# Tuning a nanobody against a Sel1 repeat family protein

A methionine on one of the target's helices was the landmark of this site, a hydrophobic patch bordered by acidic side chains. The target was a Sel1 repeat family protein from Pseudomonadota, possibly a single domain of it, and the binder was a nanobody. All structures and all gains or losses in binding were computed, and none was checked by experiment.

Target sequence: MPFSDIEIQPGGLLGADANADEFYQAGLACAAGVGSEMDLISAHKWFNLAVSKGHEEARVQRQEMADMLSSEEVKVALSSARDWLSLAN

Starting nanobody: EVQLVESGGGLVQPGGSLTLSCAASGFTVSTNVMAWYRQAPGKKRELVAGIFKSGMTIYMDSVKGRFTISRDNAKNSVYLQMNSLRAEDTAVYYCARTAGATGYKFLVDHWGQGTLVTVSS

In silico complex, binder last:
Amino acid sequence: MPFSDIEIQPGGLLGADANADEFYQAGLACAAGVGSEMDLISAHKWFNLAVSKGHEEARVQRQEMADMLSSEEVKVALSSARDWLSLAN
Amino acid sequence: EVQLVESGGGLVQPGGSLTLSCAASGFTVSTNVMAWYRQAPGKKRELVAGIFKSGMTIYMDSVKGRFTISRDNAKNSVYLQMNSLRAEDTAVYYCARTAGATGYKFLVDHWGQGTLVTVSS
Repeated sequence: MPFSDIEIQPGGLLGADANADEFYQAGLACAAGVGSEMDLISAHKWFNLAVSKGHEEARVQRQEMADMLSSEEVKVALSSARDWLSLAN
Repeated sequence: EVQLVESGGGLVQPGGSLTLSCAASGFTVSTNVMAWYRQAPGKKRELVAGIFKSGMTIYMDSVKGRFTISRDNAKNSVYLQMNSLRAEDTAVYYCARTAGATGYKFLVDHWGQGTLVTVSS
């Protein structure tokens, strides 16, 4: 599997086998702007991936990102999650 | 009418503490994302801390571990506890309500009038 993320951002070293909490923590870091600017689109992506792995608290945070973002930005976050999974496989 | 009224600013020595308060009227703080911003002389207004509807909080890097944003829903108020203050924290601090976000910044729809914090020896 190629290493698709060149920049060091929250979640940039995670692979498809990451556990739910690792995805959740990446979402929190993106929303908080840890080591970079705040990125709510990426936060939604990581919370969504955490939810897919069974992380219940991430469901609340995913919804809050969706409420803050435009519908177009949520679509970007959803497609980014799919793209990330495709590249991580 | 939406109003945000900040208080608690003042002069403090380096290493000191202040608590800023933001009393909100015309809306409910717990159903909105609330934030504190600051603007130093000659600089752009910058996000200091935010509190999401869920209670999740965010902070700019330079204030993490020193500042704490909180809210009291019964008093319809938002607070910023500032500890270990430094000269670079000198600024006018603004309470803000967000209407939403781009993916990269909050879209503020209401600002308070600001409260001045001066950190000087």

Numbering runs sequentially along each chain, without an antibody scheme. The methionine was target Met68, contacted by nanobody Val33 in CDR1 and by Ala101 and Phe106 in CDR3. CDR2 lay against target helix residues including Leu28, Glu64 and Met65. Each mutant was built on the best design so far and compared with it.

## CDR3 around target Met68

With leucine in place of Thr98 and tyrosine in place of Phe106, the modelled interface deteriorated sharply. Phe106 had rested against target Met38 and Met68, while Thr98 only grazed Met68. A hydroxyl may be unwelcome between methionines, but the mutant had no reliable pose, and neither mutation was tested alone.

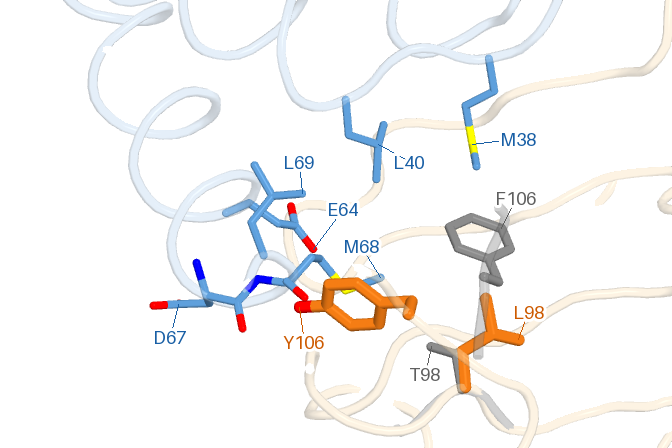
Leucine in place of Thr98 and tyrosine in place of Phe106, overlaid on the earlier pose, with old side chains gray, new ones orange and target residues, including Met38 and Met68, blue. In every panel, a dashed line is a polar contact in that particular model; the description keeps to bonds found in a majority of the models.

Arginine in place of Ala101 made the nanobody far less likely to bind, by the model. The alanine had touched target Met68 and hydrogen-bonded to it backbone to backbone. The mutant could not be placed confidently, perhaps because such a close approach leaves little room for a long side chain.

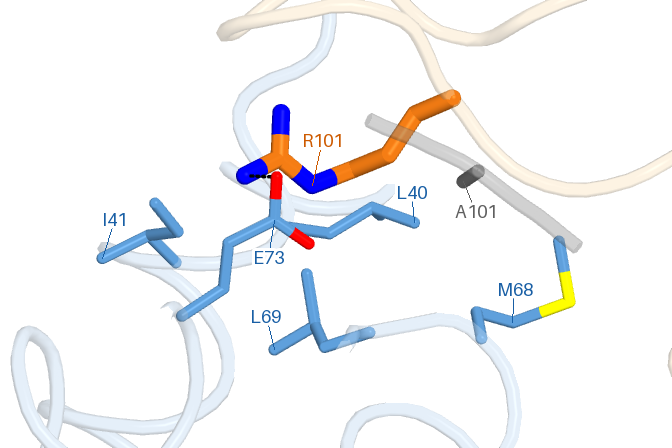
Arginine in place of Ala101, near target Leu40, Met68 and Glu73.

## The acidic rim

A mutant with arginine in place of Lys53 in CDR2 and glycine in place of Thr102 in CDR3 was expected to be a weaker binder. Lys53 had formed a salt bridge with target Asp67 and leaned on Glu64, which its backbone also hydrogen-bonded. Arginine kept the charge, but no dependable pose showed whether the bridge survived.

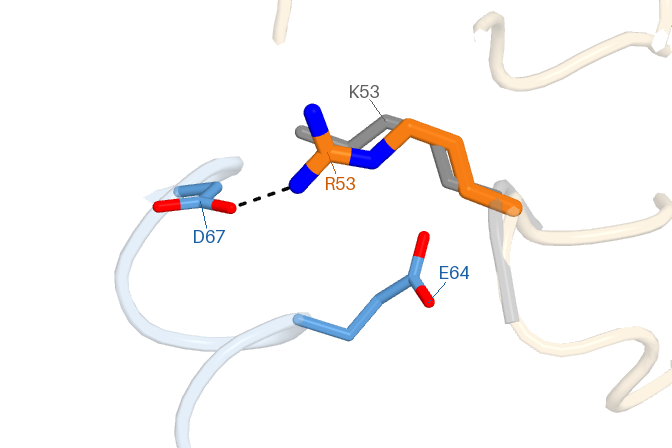
Arginine in place of Lys53, beside target Glu64 and Asp67.

Glycine in place of Thr102, on its own, made the modelled interface deteriorate and left the pose uncertain. The threonine had only brushed target Leu40, Leu69 and Glu73, so contacts explain little. Glycine may have loosened the loop, which could also account for the preceding result.

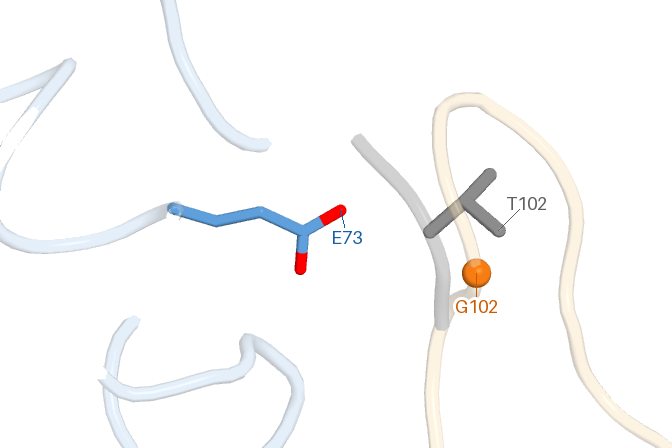
Glycine in place of Thr102, near target Glu73.

## CDR3 beside target Asp67

With lysine in place of Gly100, the modelled interface improved greatly. The glycine had scarcely reached target Met68, whereas lysine lay against it and hydrogen-bonded to the backbone of Asp67. Nanobody Phe52 also gained contact with target Leu40. Lysine probably suited the spot because its hydrocarbon stem can cover a methionine while its tip reaches a carbonyl. This became the best design so far.

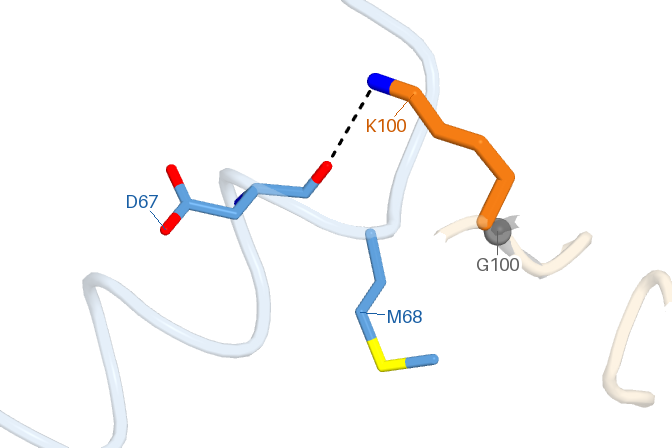
Lysine in place of Gly100, with target Asp67 and Met68.

Proline in place of Ala99, with glycine in place of Lys100, gave an expected weaker binder. The hydrogen bond to target Asp67 disappeared, and both positions merely skimmed Met68. Losing the lysine is a plausible cause, though position 99 also lost a faint contact with Asp67. Lys100 stayed.

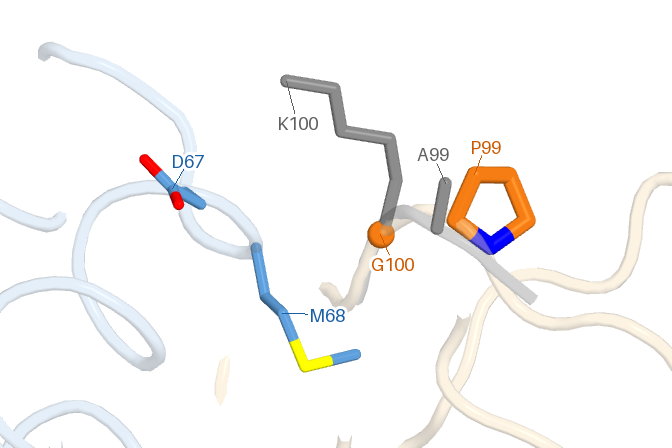
Proline in place of Ala99 and glycine in place of Lys100, with target Asp67 and Met68.

## CDR2 against the helices

Tryptophan in place of both Met56 and Ile58 left the nanobody much less likely to bind, by the model. Met56 had covered target Leu28 and Ala31, and Ile58 had covered Ala32. Alanines let a partner come close to a helix, so the bulky rings may not have fitted, though there was no trustworthy pose to inspect.

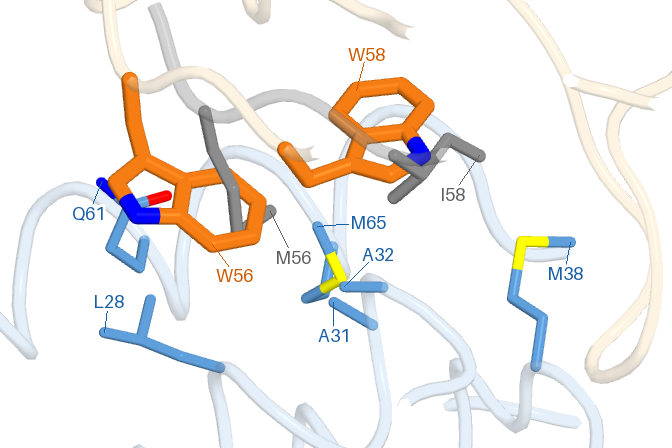
Tryptophan in place of Met56 and Ile58, near target Leu28, Ala31 and Ala32.

Asparagine in place of Lys53 caused a large deterioration of the modelled interface, with no settled pose. Being short and neutral, asparagine cannot replace the salt bridge to target Asp67, and it probably offered less surface to Glu64.

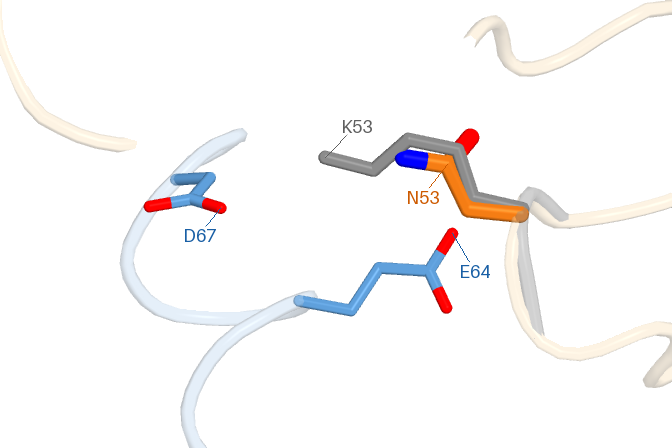
Asparagine in place of Lys53, overlaid on the earlier pose beside target Glu64 and Asp67.

## The target's Glu37 to Ile41 stretch and nearby helices

Serine in place of Gly103 and histidine in place of Tyr104, both in CDR3, produced an expected stronger binder. Ser103 kept the glycine's backbone hydrogen bonds to target Leu40 and Glu73. It added hydrogen bonds to Asp39 and to the backbones of Leu40 and Ile41, and it nestled against Ile41.

Where Tyr104 had simply rested on target Asp39, histidine also touched Glu37 and hydrogen-bonded to both Glu37 and the Met38 backbone. Nanobody Ile58 gained contact with target Met38. Compact polar groups seemed to suit this acidic stretch, although the credit cannot be divided. Both mutations joined Lys100 in the best design so far.

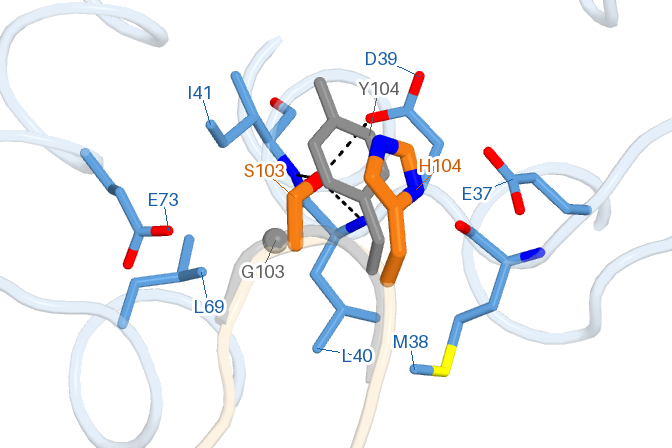
Serine in place of Gly103 and histidine in place of Tyr104, with target Glu37 through Ile41 and Glu73.

With lysine in place of Phe52 in CDR2 and isoleucine in place of Lys105 in CDR3, binding became far less likely, by the model. Phe52 had sat among target Leu40, Glu64, Met65 and Met68, while Lys105 hardly met Met38. Putting a charge in that largely greasy patch is the likelier problem, but the mutations came together and yielded no reliable pose.

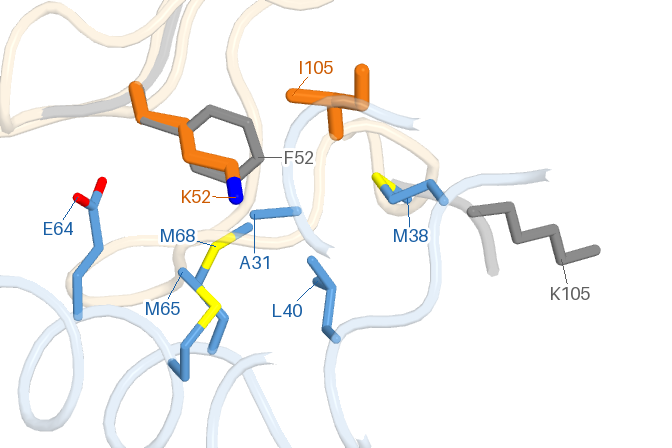
Lysine in place of Phe52 and isoleucine in place of Lys105, overlaid on the earlier pose near target Met38, Leu40, Met65 and Met68.

Phenylalanine in place of Met56, with glycine in place of Ser103, made the modelled interface deteriorate. The ring still touched target Leu28 but lost Ala31. Glycine retained its backbone bonds to target Leu40 and Glu73 but gave up everything serine had added. Either loss could have mattered.

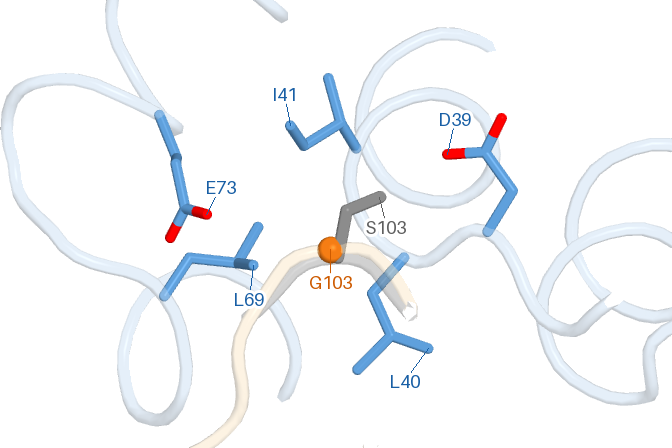
Glycine in place of Ser103, with target Asp39, Leu40 and Ile41.

Proline in place of Phe52 was expected to give a much weaker binder, and the model found no convincing placement. Proline probably could not span the patch from target Leu40 to Met68 as the aromatic ring had, and it may also have distorted CDR2.

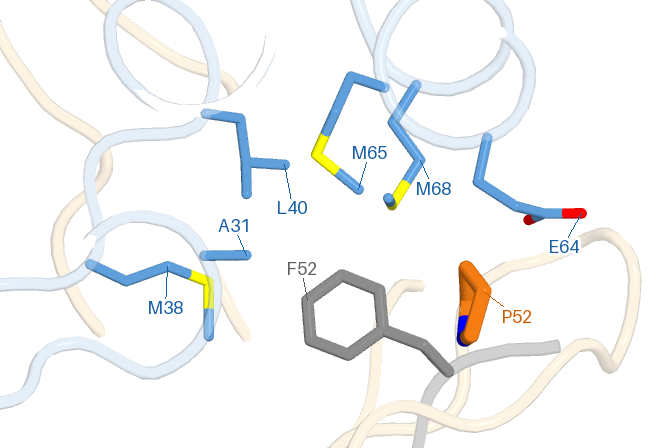
Proline in place of Phe52, near target Leu40, Glu64, Met65 and Met68.

With leucine in place of Ser103, the modelled interface deteriorated markedly. Leucine touched target Asp39 and Ile41, but of the hydrogen bonds only the backbone link to Leu40 remained. Elsewhere, nanobody Phe52 lost target Leu40, Ile58 lost target Met38, and His104 lost its hydrogen bond to target Glu37. The larger, nonpolar side chain seems to have shifted the wider fit.

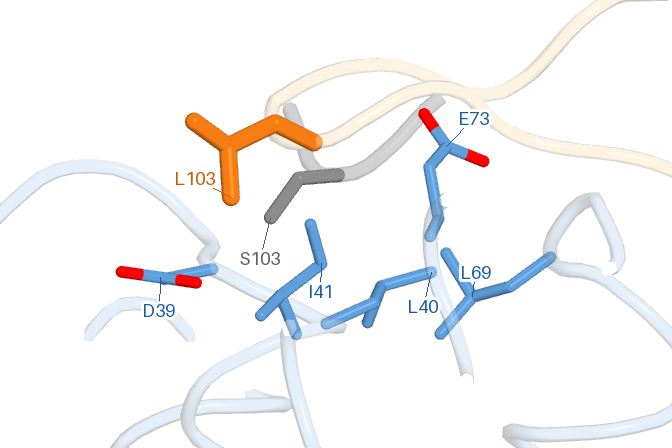
Leucine in place of Ser103, with target Asp39, Leu40, Ile41 and Glu73.

## CDR2 and CDR3 across the site

Tyrosine in place of Met56 and leucine in place of Ala101 made binding much less likely, by the model, and the pose was unresolved. Both added bulk, one by target Leu28 and Ala31 and the other at the backbone link to Met68. Crowding at either spot is plausible.

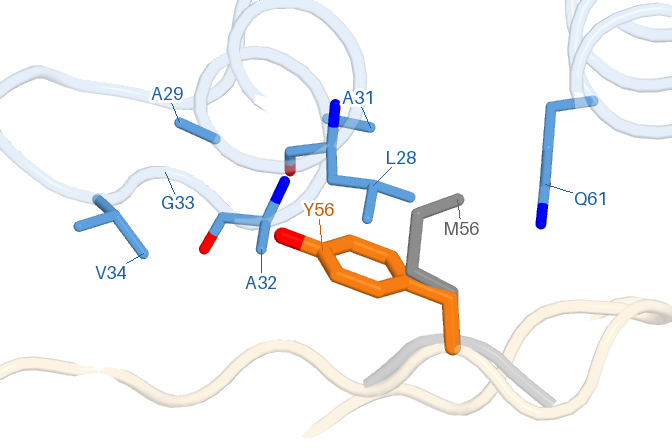
Tyrosine in place of Met56, overlaid on the earlier pose near target Leu28, Ala31 and Ala32.

Proline in place of both Lys100 and His104 gave a predicted far weaker binder with no credible pose. Proline cannot donate the hydrogen bonds that these residues had made with target Asp67, Glu37 and Met38, and it may have bent CDR3 as well.

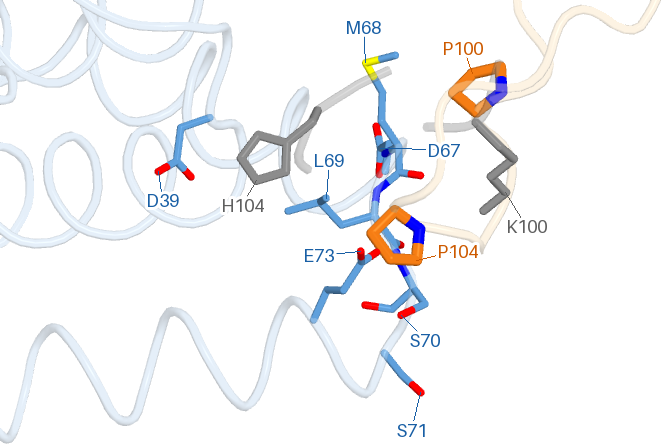
Proline in place of Lys100 and His104, overlaid on the earlier pose near target Asp39, Asp67 and Met68.

With asparagine in place of Lys53 and methionine in place of Ala101, the modelled interface deteriorated severely and the placement was uncertain. Asparagine, which removes the salt bridge to target Asp67, had already been very costly alone, so this mutant says little about methionine beside target Met68.

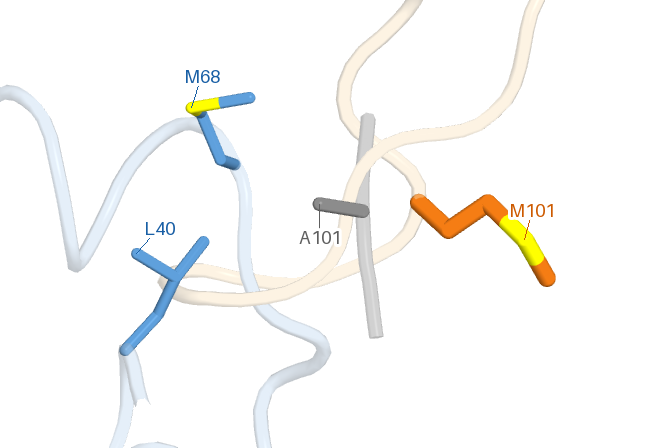
Methionine in place of Ala101, overlaid on the earlier pose near target Leu40 and Met68.

Tyrosine in place of both Phe52 and His104 left the nanobody far less likely to bind, by the model, with no firm pose. Earlier designs had docked with Tyr104, though without histidine's bonds to target Glu37 and Met38. That casts suspicion on the new hydroxyl at position 52, facing mostly hydrophobic residues, but its effect was not isolated.

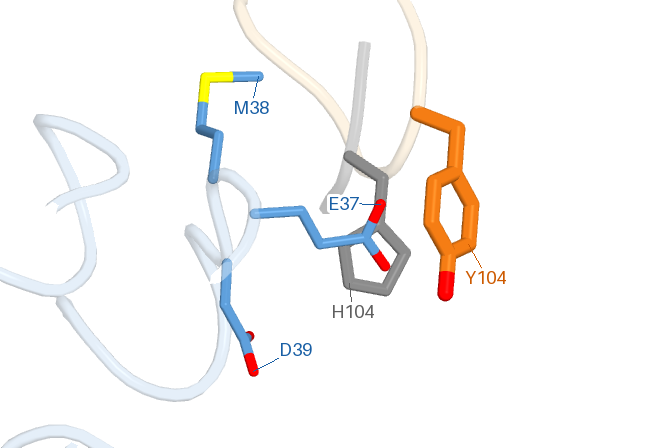
Tyrosine in place of His104, overlaid on the earlier pose with target Glu37, Met38 and Asp39.

## The whole interface

The overall best design carried lysine in place of Gly100, serine in place of Gly103 and histidine in place of Tyr104. It was expected to be a much stronger binder than the starting nanobody, and its interface was predicted with moderate confidence.

Final nanobody: EVQLVESGGGLVQPGGSLTLSCAASGFTVSTNVMAWYRQAPGKKRELVAGIFKSGMTIYMDSVKGRFTISRDNAKNSVYLQMNSLRAEDTAVYYCARTAKATSHKFLVDHWGQGTLVTVSS

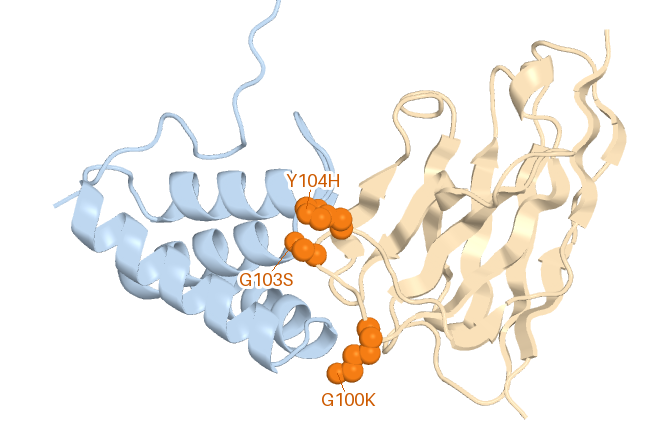
The final complex, with the target pale blue, the nanobody pale orange and the changed side chains Lys100, Ser103 and His104 as orange spheres.

In CDR2, the predictions favor phenylalanine at 52 against target Leu40, Met65 and Met68, and lysine at 53 to pair with target Asp67. They also favor keeping the nonaromatic, hydrophobic Met56 and Ile58. Nanobody Ser54, which hydrogen-bonded to target Gln61 and Glu64, was never varied.

In CDR3, they favor a long hydrogen-bond donor at 100, a small residue at 101, threonine over glycine at 102, and keeping Phe106 against the target's methionines. Facing the target's acidic loop, they favor the compact polar pair of Ser103 and His104.

The clearest things to avoid, by the model, are proline at 52, asparagine at 53, arginine at 101 and leucine at 103. Aromatic rings at 56 or 58, a charge or hydroxyl at 52, and prolines in CDR3 also fared poorly, though they were only tried alongside other mutations.